Client: My target is restriction endonuclease subunit S from Phocaeicola vulgatus, possibly just one domain of it: MGKSCVAKRGKVEWLFQSGFYDSYNTEADTISISEGGNSCGYVQYNSSEFWSGGHCYSLRIKPTSSIVTQFLFHYLKWKETDIMALRIGSGLPNIQKKDLSKVCIAVPTLDKQQQLITLLSAFQMKIENEEMYVINLGVQKQYLLSQMFI

The starting design is this 92-residue minibinder: GSNEELKEELEELFEEGMEDIREALREFLEKFLEKERKRKDKDDDDDDKDPDDEEFLEEFIRALAELFQQLRQAFTQAVFEKFMKEEEEEEG

The two are predicted to dock like this:
Amino acid sequence: MGKSCVAKRGKVEWLFQSGFYDSYNTEADTISISEGGNSCGYVQYNSSEFWSGGHCYSLRIKPTSSIVTQFLFHYLKWKETDIMALRIGSGLPNIQKKDLSKVCIAVPTLDKQQQLITLLSAFQMKIENEEMYVINLGVQKQYLLSQMFI
Amino acid sequence: GSNEELKEELEELFEEGMEDIREALREFLEKFLEKERKRKDKDDDDDDKDPDDEEFLEEFIRALAELFQQLRQAFTQAVFEKFMKEEEEEEG
């Protein structure tokens, strides 16, 4: 069965946090979207309590929603280019709350959300491990090669 | 099932991305060797510090980060195209 994207199905509760946070002001399992600057529209997932320097929108899922936070993170990351396209102004662009709050999302069943999360998380962990490995390998080989020329 | 086809596509994307990454590592090491060869050919009494070595490593790390980001984006696109195409289509 097809599903159209409608505003009320895609709405999430916006928690606007600006300024400096103490260590427990923003709870784990939240999503941040950068408000301004050259990275405005950048989407991040916060798996633990975190310290923010401000200038971001924090998203929290309403208790009555059937949206899993990690699914929403992956969805917004998938749509990140569209979110960044909301930026206005020259020089130091920003994204206005009114425009961000109109973003429409498609929400599949909880079972599909979980299947997607499981698959993406497995590959993201694999990618992260490979990245650390390749960086370390490059550093080690550069060092060994420099020793050969002494 | 239909998830097996997606898993095969994801494995192929991963291997293609890793081939690009292995090539970036090879290029980094080849450029480093050429730089060291030129350093040995110079008759130069400068101190042992070479600020280019730190910048050289930073460029490598930056290039890797970009390649891994492209791989993450390709994975996300492939998964969402499979899972969400039916959810976002409108039928007239």

How does it sit?

Consultant: The structures are predictions, and every judgment of binding is computed from their interfaces rather than measured. Two binder helices lie along a target helix that includes Leu119, Phe123, Ile127, Val134 and Leu145, meeting it mostly with nonpolar side chains. The binder's Phe80 and Met84 also reach an aromatic patch around the target's Phe71, Tyr75 and Trp78.

Client: What happens with Ile21Glu and Met84Leu?

Consultant: Predicted affinity falls sharply, and the variant has no reliable placement. Ile21 originally rests on the target's Val134, and Met84 on the aromatic patch. Putting a charge against valine could be costly, but either mutation might be responsible.

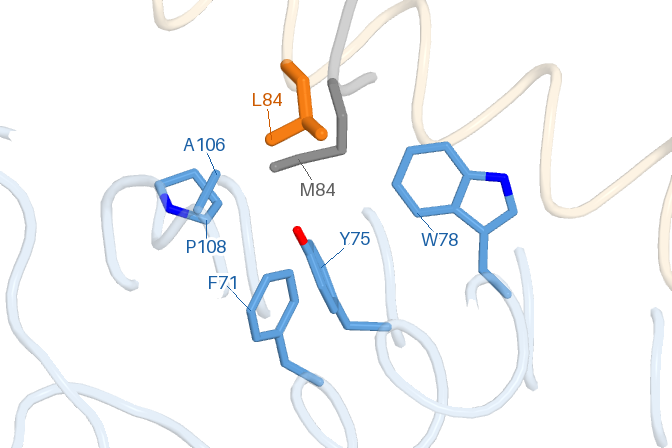
Met84Leu near the target's Phe71, Tyr75 and Trp78, with the old side chain gray, the new one orange and target residues blue. The close-ups each come from a single predicted structure, whose polar contacts are dashed; the description keeps to bonds found in a majority of the models.

Client: And Arg72Ile with Glu86Leu?

Consultant: The pair is expected to reduce affinity. Isoleucine keeps Arg72's contact with the target's Ile127 but cannot form its salt bridge to Glu131. That seems the likelier cause, since Glu86 only grazes the target's Lys112 to begin with.

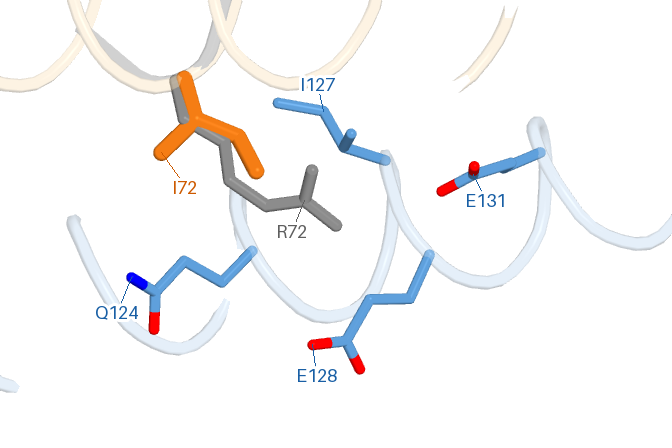
Arg72Ile beside the target's Ile127 and Glu131.

Client: How about Phe60Lys and Glu90Asp?

Consultant: Computed binding goes down. Phe60 covers the target's Gly138, where the absent side chain leaves room for a ring, while lysine makes no lasting contact. The binder's Ile21, Leu25 and Phe28 lose contacts too. Neither acid at position 90 engages steadily, so I suspect the missing ring.

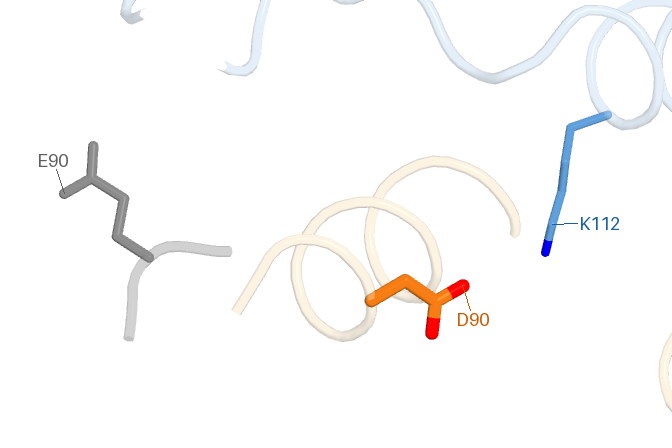
Glu90Asp near the target's Lys112, with the old binder laid onto the new pose.

Client: What do Phe80Lys and Glu88Leu do?

Consultant: They are expected to reduce affinity greatly, leaving the pose uncertain. Phe80 nestles among the target's Phe71, His74, Tyr75, Trp78 and Leu116, a largely nonpolar pocket that probably suits a charged lysine poorly. Glu88 has no stable contact to lose.

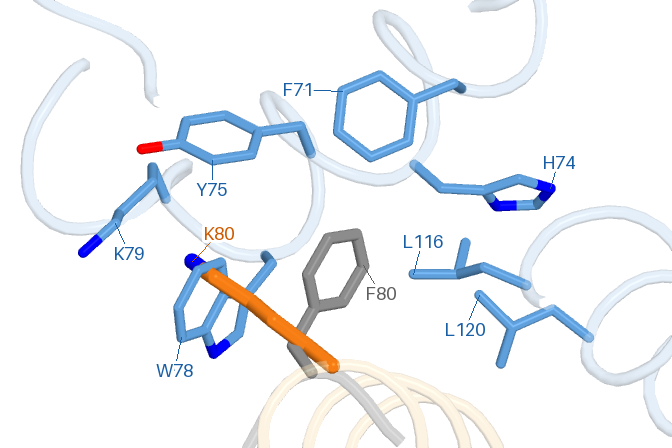
Phe80Lys among the target's Phe71, His74, Tyr75 and Trp78, with the variant laid onto the earlier design's pose.

Client: What about Leu25Tyr with Leu71Val?

Consultant: Predicted affinity drops steeply. Tyr25 keeps leucine's contact with the target's Leu137 and adds Gly138, which the binder's Phe60 leaves. Val71 still touches the target's Ile127. Crowding by tyrosine or looser packing by valine is possible, but the contacts hardly explain so large a fall.

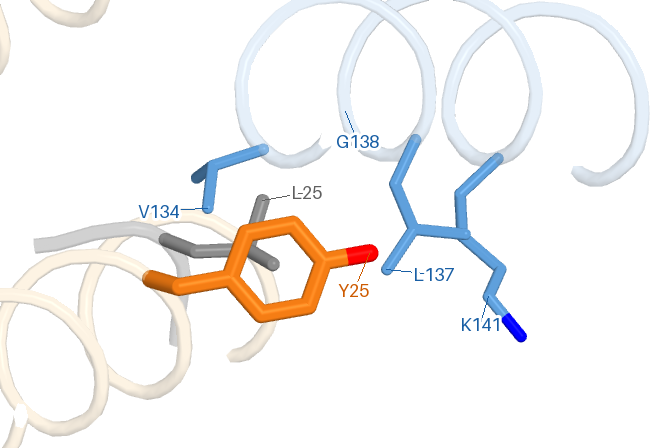
Leu25Tyr beside the target's Leu137 and Gly138.

Client: Suppose Met84Leu is paired with Glu87Val?

Consultant: Computed binding holds about level, so the starting design remains the running best. Leu84 keeps the target's Trp78 and gains Ala106, giving up Phe71, Tyr75 and Pro108. Val87 stays on the target's Pro108 without the salt bridge to Lys112. Since Leu84 is tolerated here, Ile21Glu becomes the stronger suspect in the first variant.

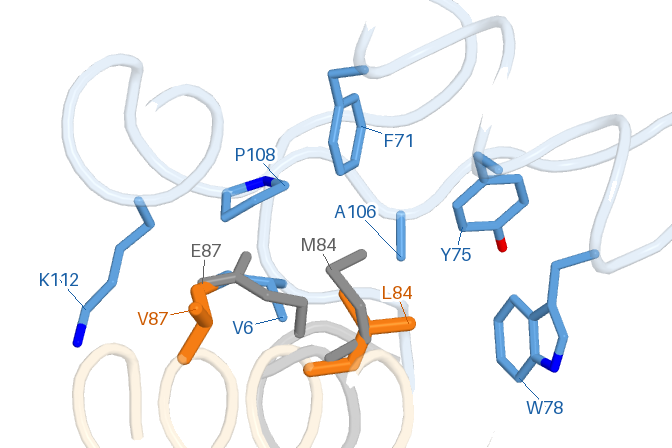
Met84Leu and Glu87Val near the target's Trp78, Ala106, Pro108 and Lys112.

Client: How do Glu11Asp and Phe28Ala fare?

Consultant: Predicted affinity falls. Asp11 stays against the target's Phe123 and adds a salt bridge to Lys126, but alanine loses Phe28's hold on the target's Gly138 and Gln142. The binder's Ile21 and Leu25 also lose contacts. The lost packing apparently outweighs the new charge pair.

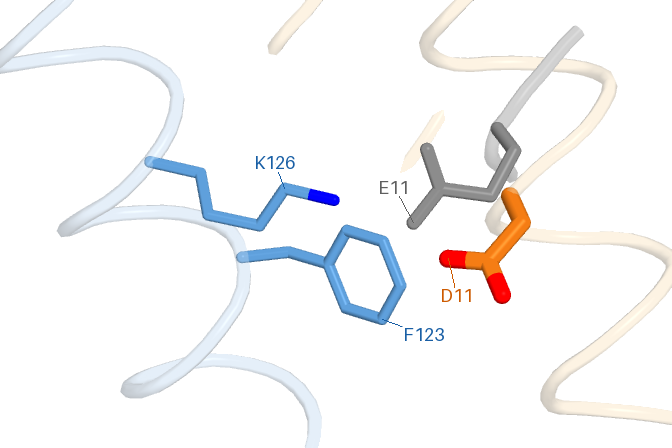
Glu11Asp beside the target's Phe123 and Lys126.

Client: And Phe80Tyr with Glu89Trp?

Consultant: Computed binding goes far down, with no dependable pose. Glu89 has no regular target partner, which points toward position 80. The target's aromatic pocket may lack room or a hydrogen-bond partner for the added hydroxyl, though an effect of the tryptophan cannot be excluded.

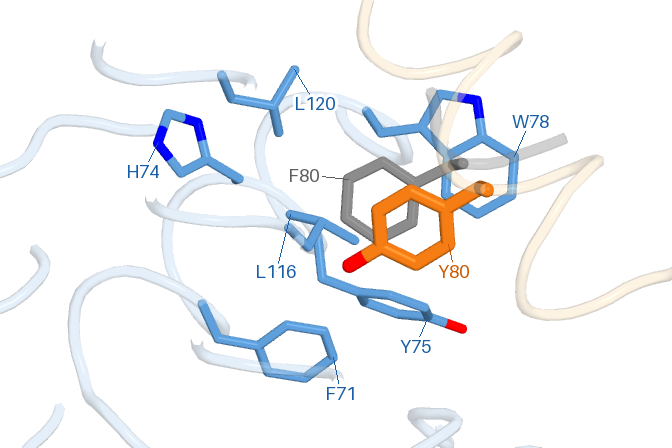
Phe80Tyr among the target's Phe71, His74, Tyr75 and Trp78.

Client: What comes of Lys40His and Phe68Tyr?

Consultant: This variant is expected to reduce affinity substantially. His40 preserves lysine's packing and backbone hydrogen bond with the target's Phe149. Tyr68 keeps the target's Ile127, Glu130 and Glu131 and adds a hydrogen bond to Glu130's backbone, while the binder's Phe14 loses Glu130. These small differences leave the drop unexplained.

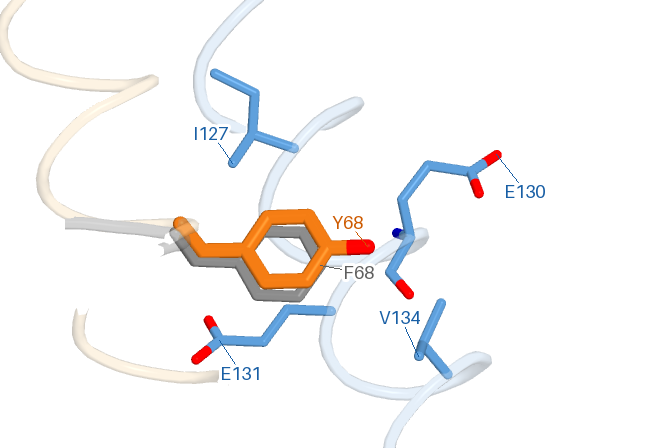
Phe68Tyr against the target's Ile127, Glu130 and Glu131.

Client: What about Phe32His plus Phe83Tyr?

Consultant: Predicted affinity is essentially unchanged. His32 trades the target's Gln142, Leu145 and Ser146 for packing and a hydrogen bond with Lys141. Tyr83 retains the target's Gln115 and Leu116 and now hydrogen-bonds to the glutamine. New polar contacts may offset lost packing, and the starting design stays the running best.

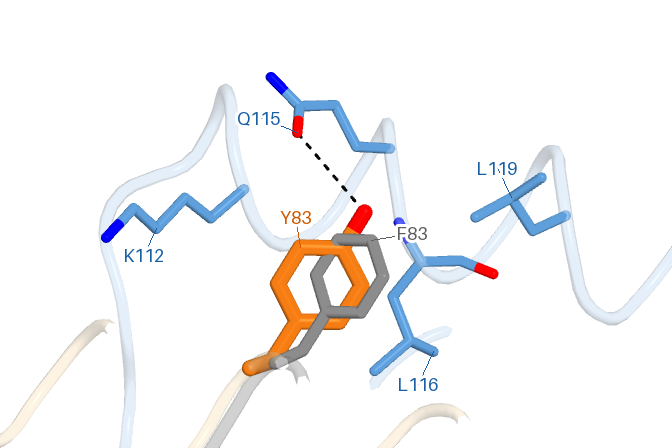
Phe83Tyr beside the target's Gln115 and Leu116.

Client: How about Arg22Tyr and Gln77Glu?

Consultant: These are expected to enhance affinity, and both carry forward as the running best. Arg22 has no steady partner, whereas tyrosine lies against the target's Val134, plausibly extending the nonpolar interface. Glu77 keeps glutamine's hydrogen bond to the target's Trp78. The binder's Lys7 and Asp53 also gain contacts with the target's Leu119 and Gln142, respectively. Neither mutation can take sole credit.

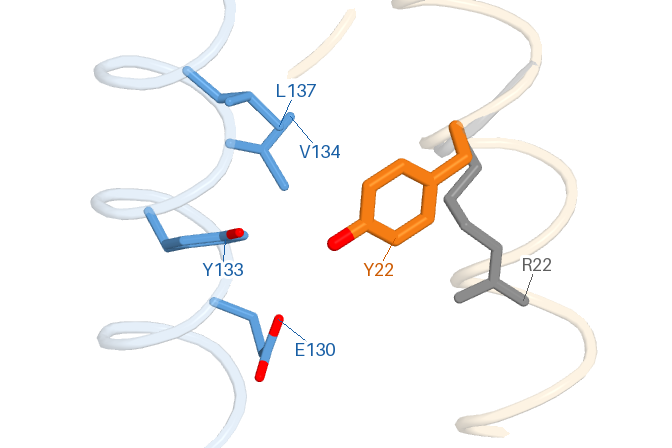
Arg22Tyr near the target's Glu130, Tyr133, Val134 and Leu137.

Client: On that background, what do Leu10Tyr and Arg72His do?

Consultant: Computed binding goes down. Leu10 fits against the target's Leu119 and Phe123, but tyrosine only brushes Phe123. His72 moves to the target's Gln124, abandoning Ile127 and the Glu131 salt bridge. Both variants that remove Arg72 lose that bridge and predicted affinity, suggesting it matters, though each has another mutation.

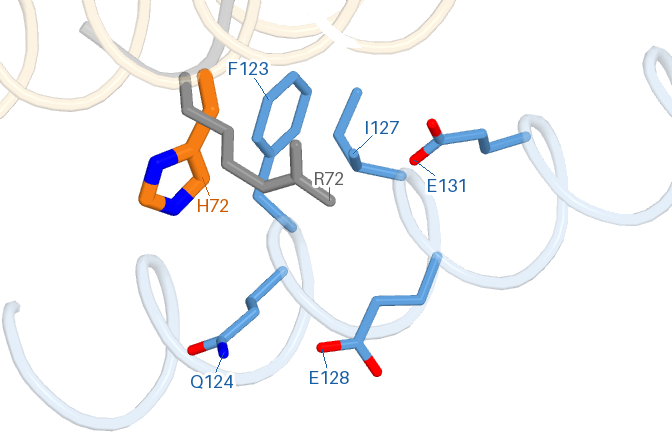
Arg72His near the target's Gln124, Ile127 and Glu131.

Client: And Leu25Asn with Leu57Ile?

Consultant: Predicted affinity declines. Asn25 loses the target's Leu137, and Ile57 loses Val139, each keeping only glancing contacts. The binder's Ile21 and Phe28 come away too. Leucine's size and shape may suit position 25 better than either small, polar asparagine or bulky tyrosine, but the change at 57 could contribute.

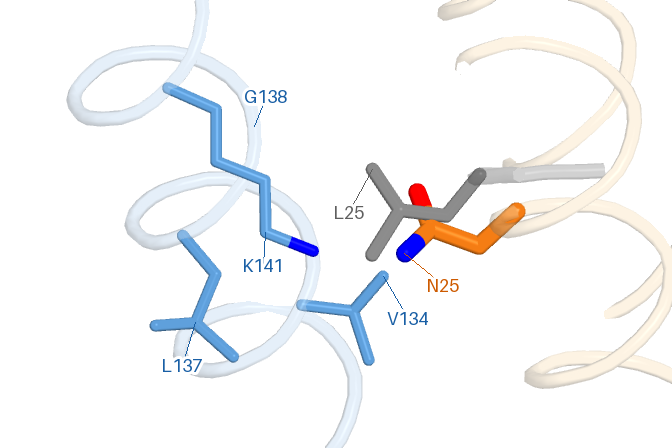
Leu25Asn near the target's Val134, Leu137 and Lys141.

Client: What happens with Phe60Trp and Phe75Val?

Consultant: Predicted affinity rises, and this variant becomes the running best. In the previous best, Phe60 only skims the target's Val134 and Gly138; tryptophan's larger ring settles on both and on Ile135. Val75 keeps the target's Phe123 but releases Ile127, while the binder's Thr76 gains a hydrogen bond to the target's Gln124. Fuller coverage at 60 and less bulk at 75 may both help.

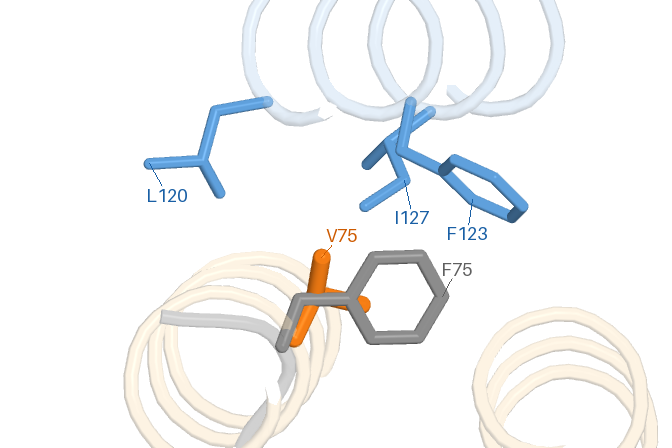
Phe75Val near the target's Leu120, Phe123 and Ile127.

Client: What about Phe32Tyr and Gly92Gln?

Consultant: Computed binding stays much the same, so neither is kept. Tyr32 covers the target's Gln142, Leu145 and Ser146 just as phenylalanine does, and position 92 has no consistent contact either way. Together with the histidine variant, this suggests position 32 accepts various rings.

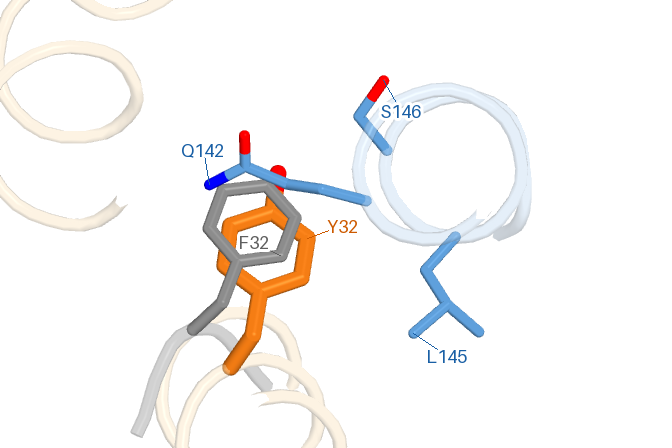
Phe32Tyr against the target's Gln142, Leu145 and Ser146.

Client: And Asn3Met with Phe14Tyr?

Consultant: Predicted affinity barely moves, leaving the running best in place. Met3 replaces a hydrogen bond to the target's Gln115 with packing. Tyr14 keeps the target's Lys126 and Ile127 but loses Glu130, which now hydrogen-bonds to the binder's Tyr22. These exchanges seem to balance.

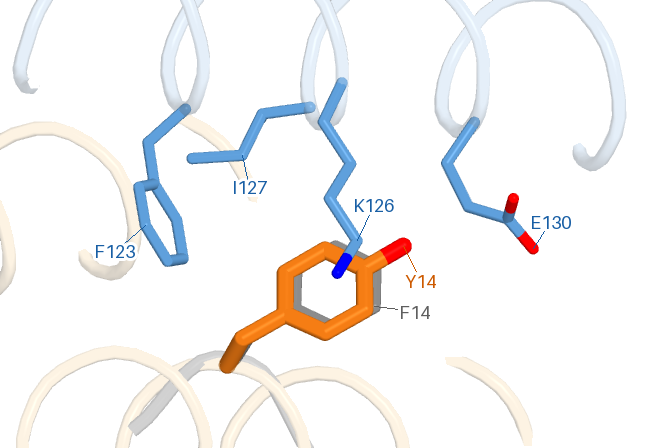
Phe14Tyr near the target's Lys126, Ile127 and Glu130.

Client: Which design comes out best overall?

Consultant: The one carrying Arg22Tyr, Phe60Trp, Phe75Val and Gln77Glu, with a confidently modelled interface and higher predicted affinity than the start: GSNEELKEELEELFEEGMEDIYEALREFLEKFLEKERKRKDKDDDDDDKDPDDEEFLEEWIRALAELFQQLRQAVTEAVFEKFMKEEEEEEG

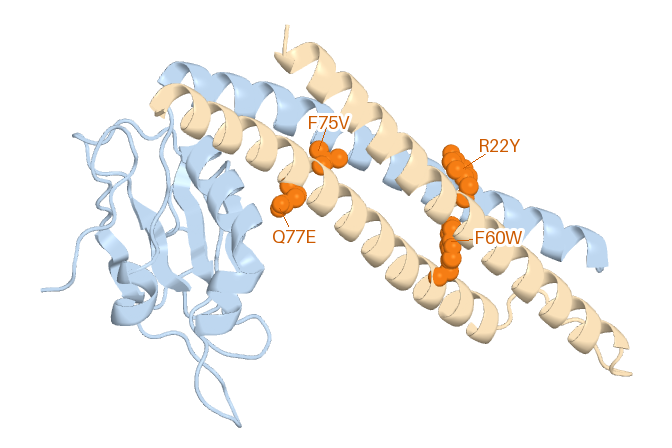
The whole final complex, with the target pale blue, the binder pale orange and side chains that differ from the start as orange spheres.

Client: So what does this target want from a binder?

Consultant: The predictions favor continuous nonpolar cover along its helix. On the binder, that means Leu10 against the target's Leu119 and Phe123, Phe68 against Ile127, and Ile21, Leu25, Phe28 and Leu57 around the stretch from Val134 to Gln142. They also favor large rings at binder positions 22 and 60 near the target's Val134, accompanied by Glu77 and the smaller Val75. Binder position 80 appears to need phenylalanine for the aromatic pocket, and position 72 arginine to pair with the target's Glu131. Binder positions 14, 32, 83 and 84 look more forgiving of similar side chains.

Since mutations come in pairs, individual roles remain inferences. Still, the predictions argue against charges at binder positions 21, 60 and 80, against shrinking 25 or 28, and against tyrosine at 10, 25, 68 or 80. An extra hydrogen bond or salt bridge does not by itself ensure higher predicted affinity, especially when packing is lost.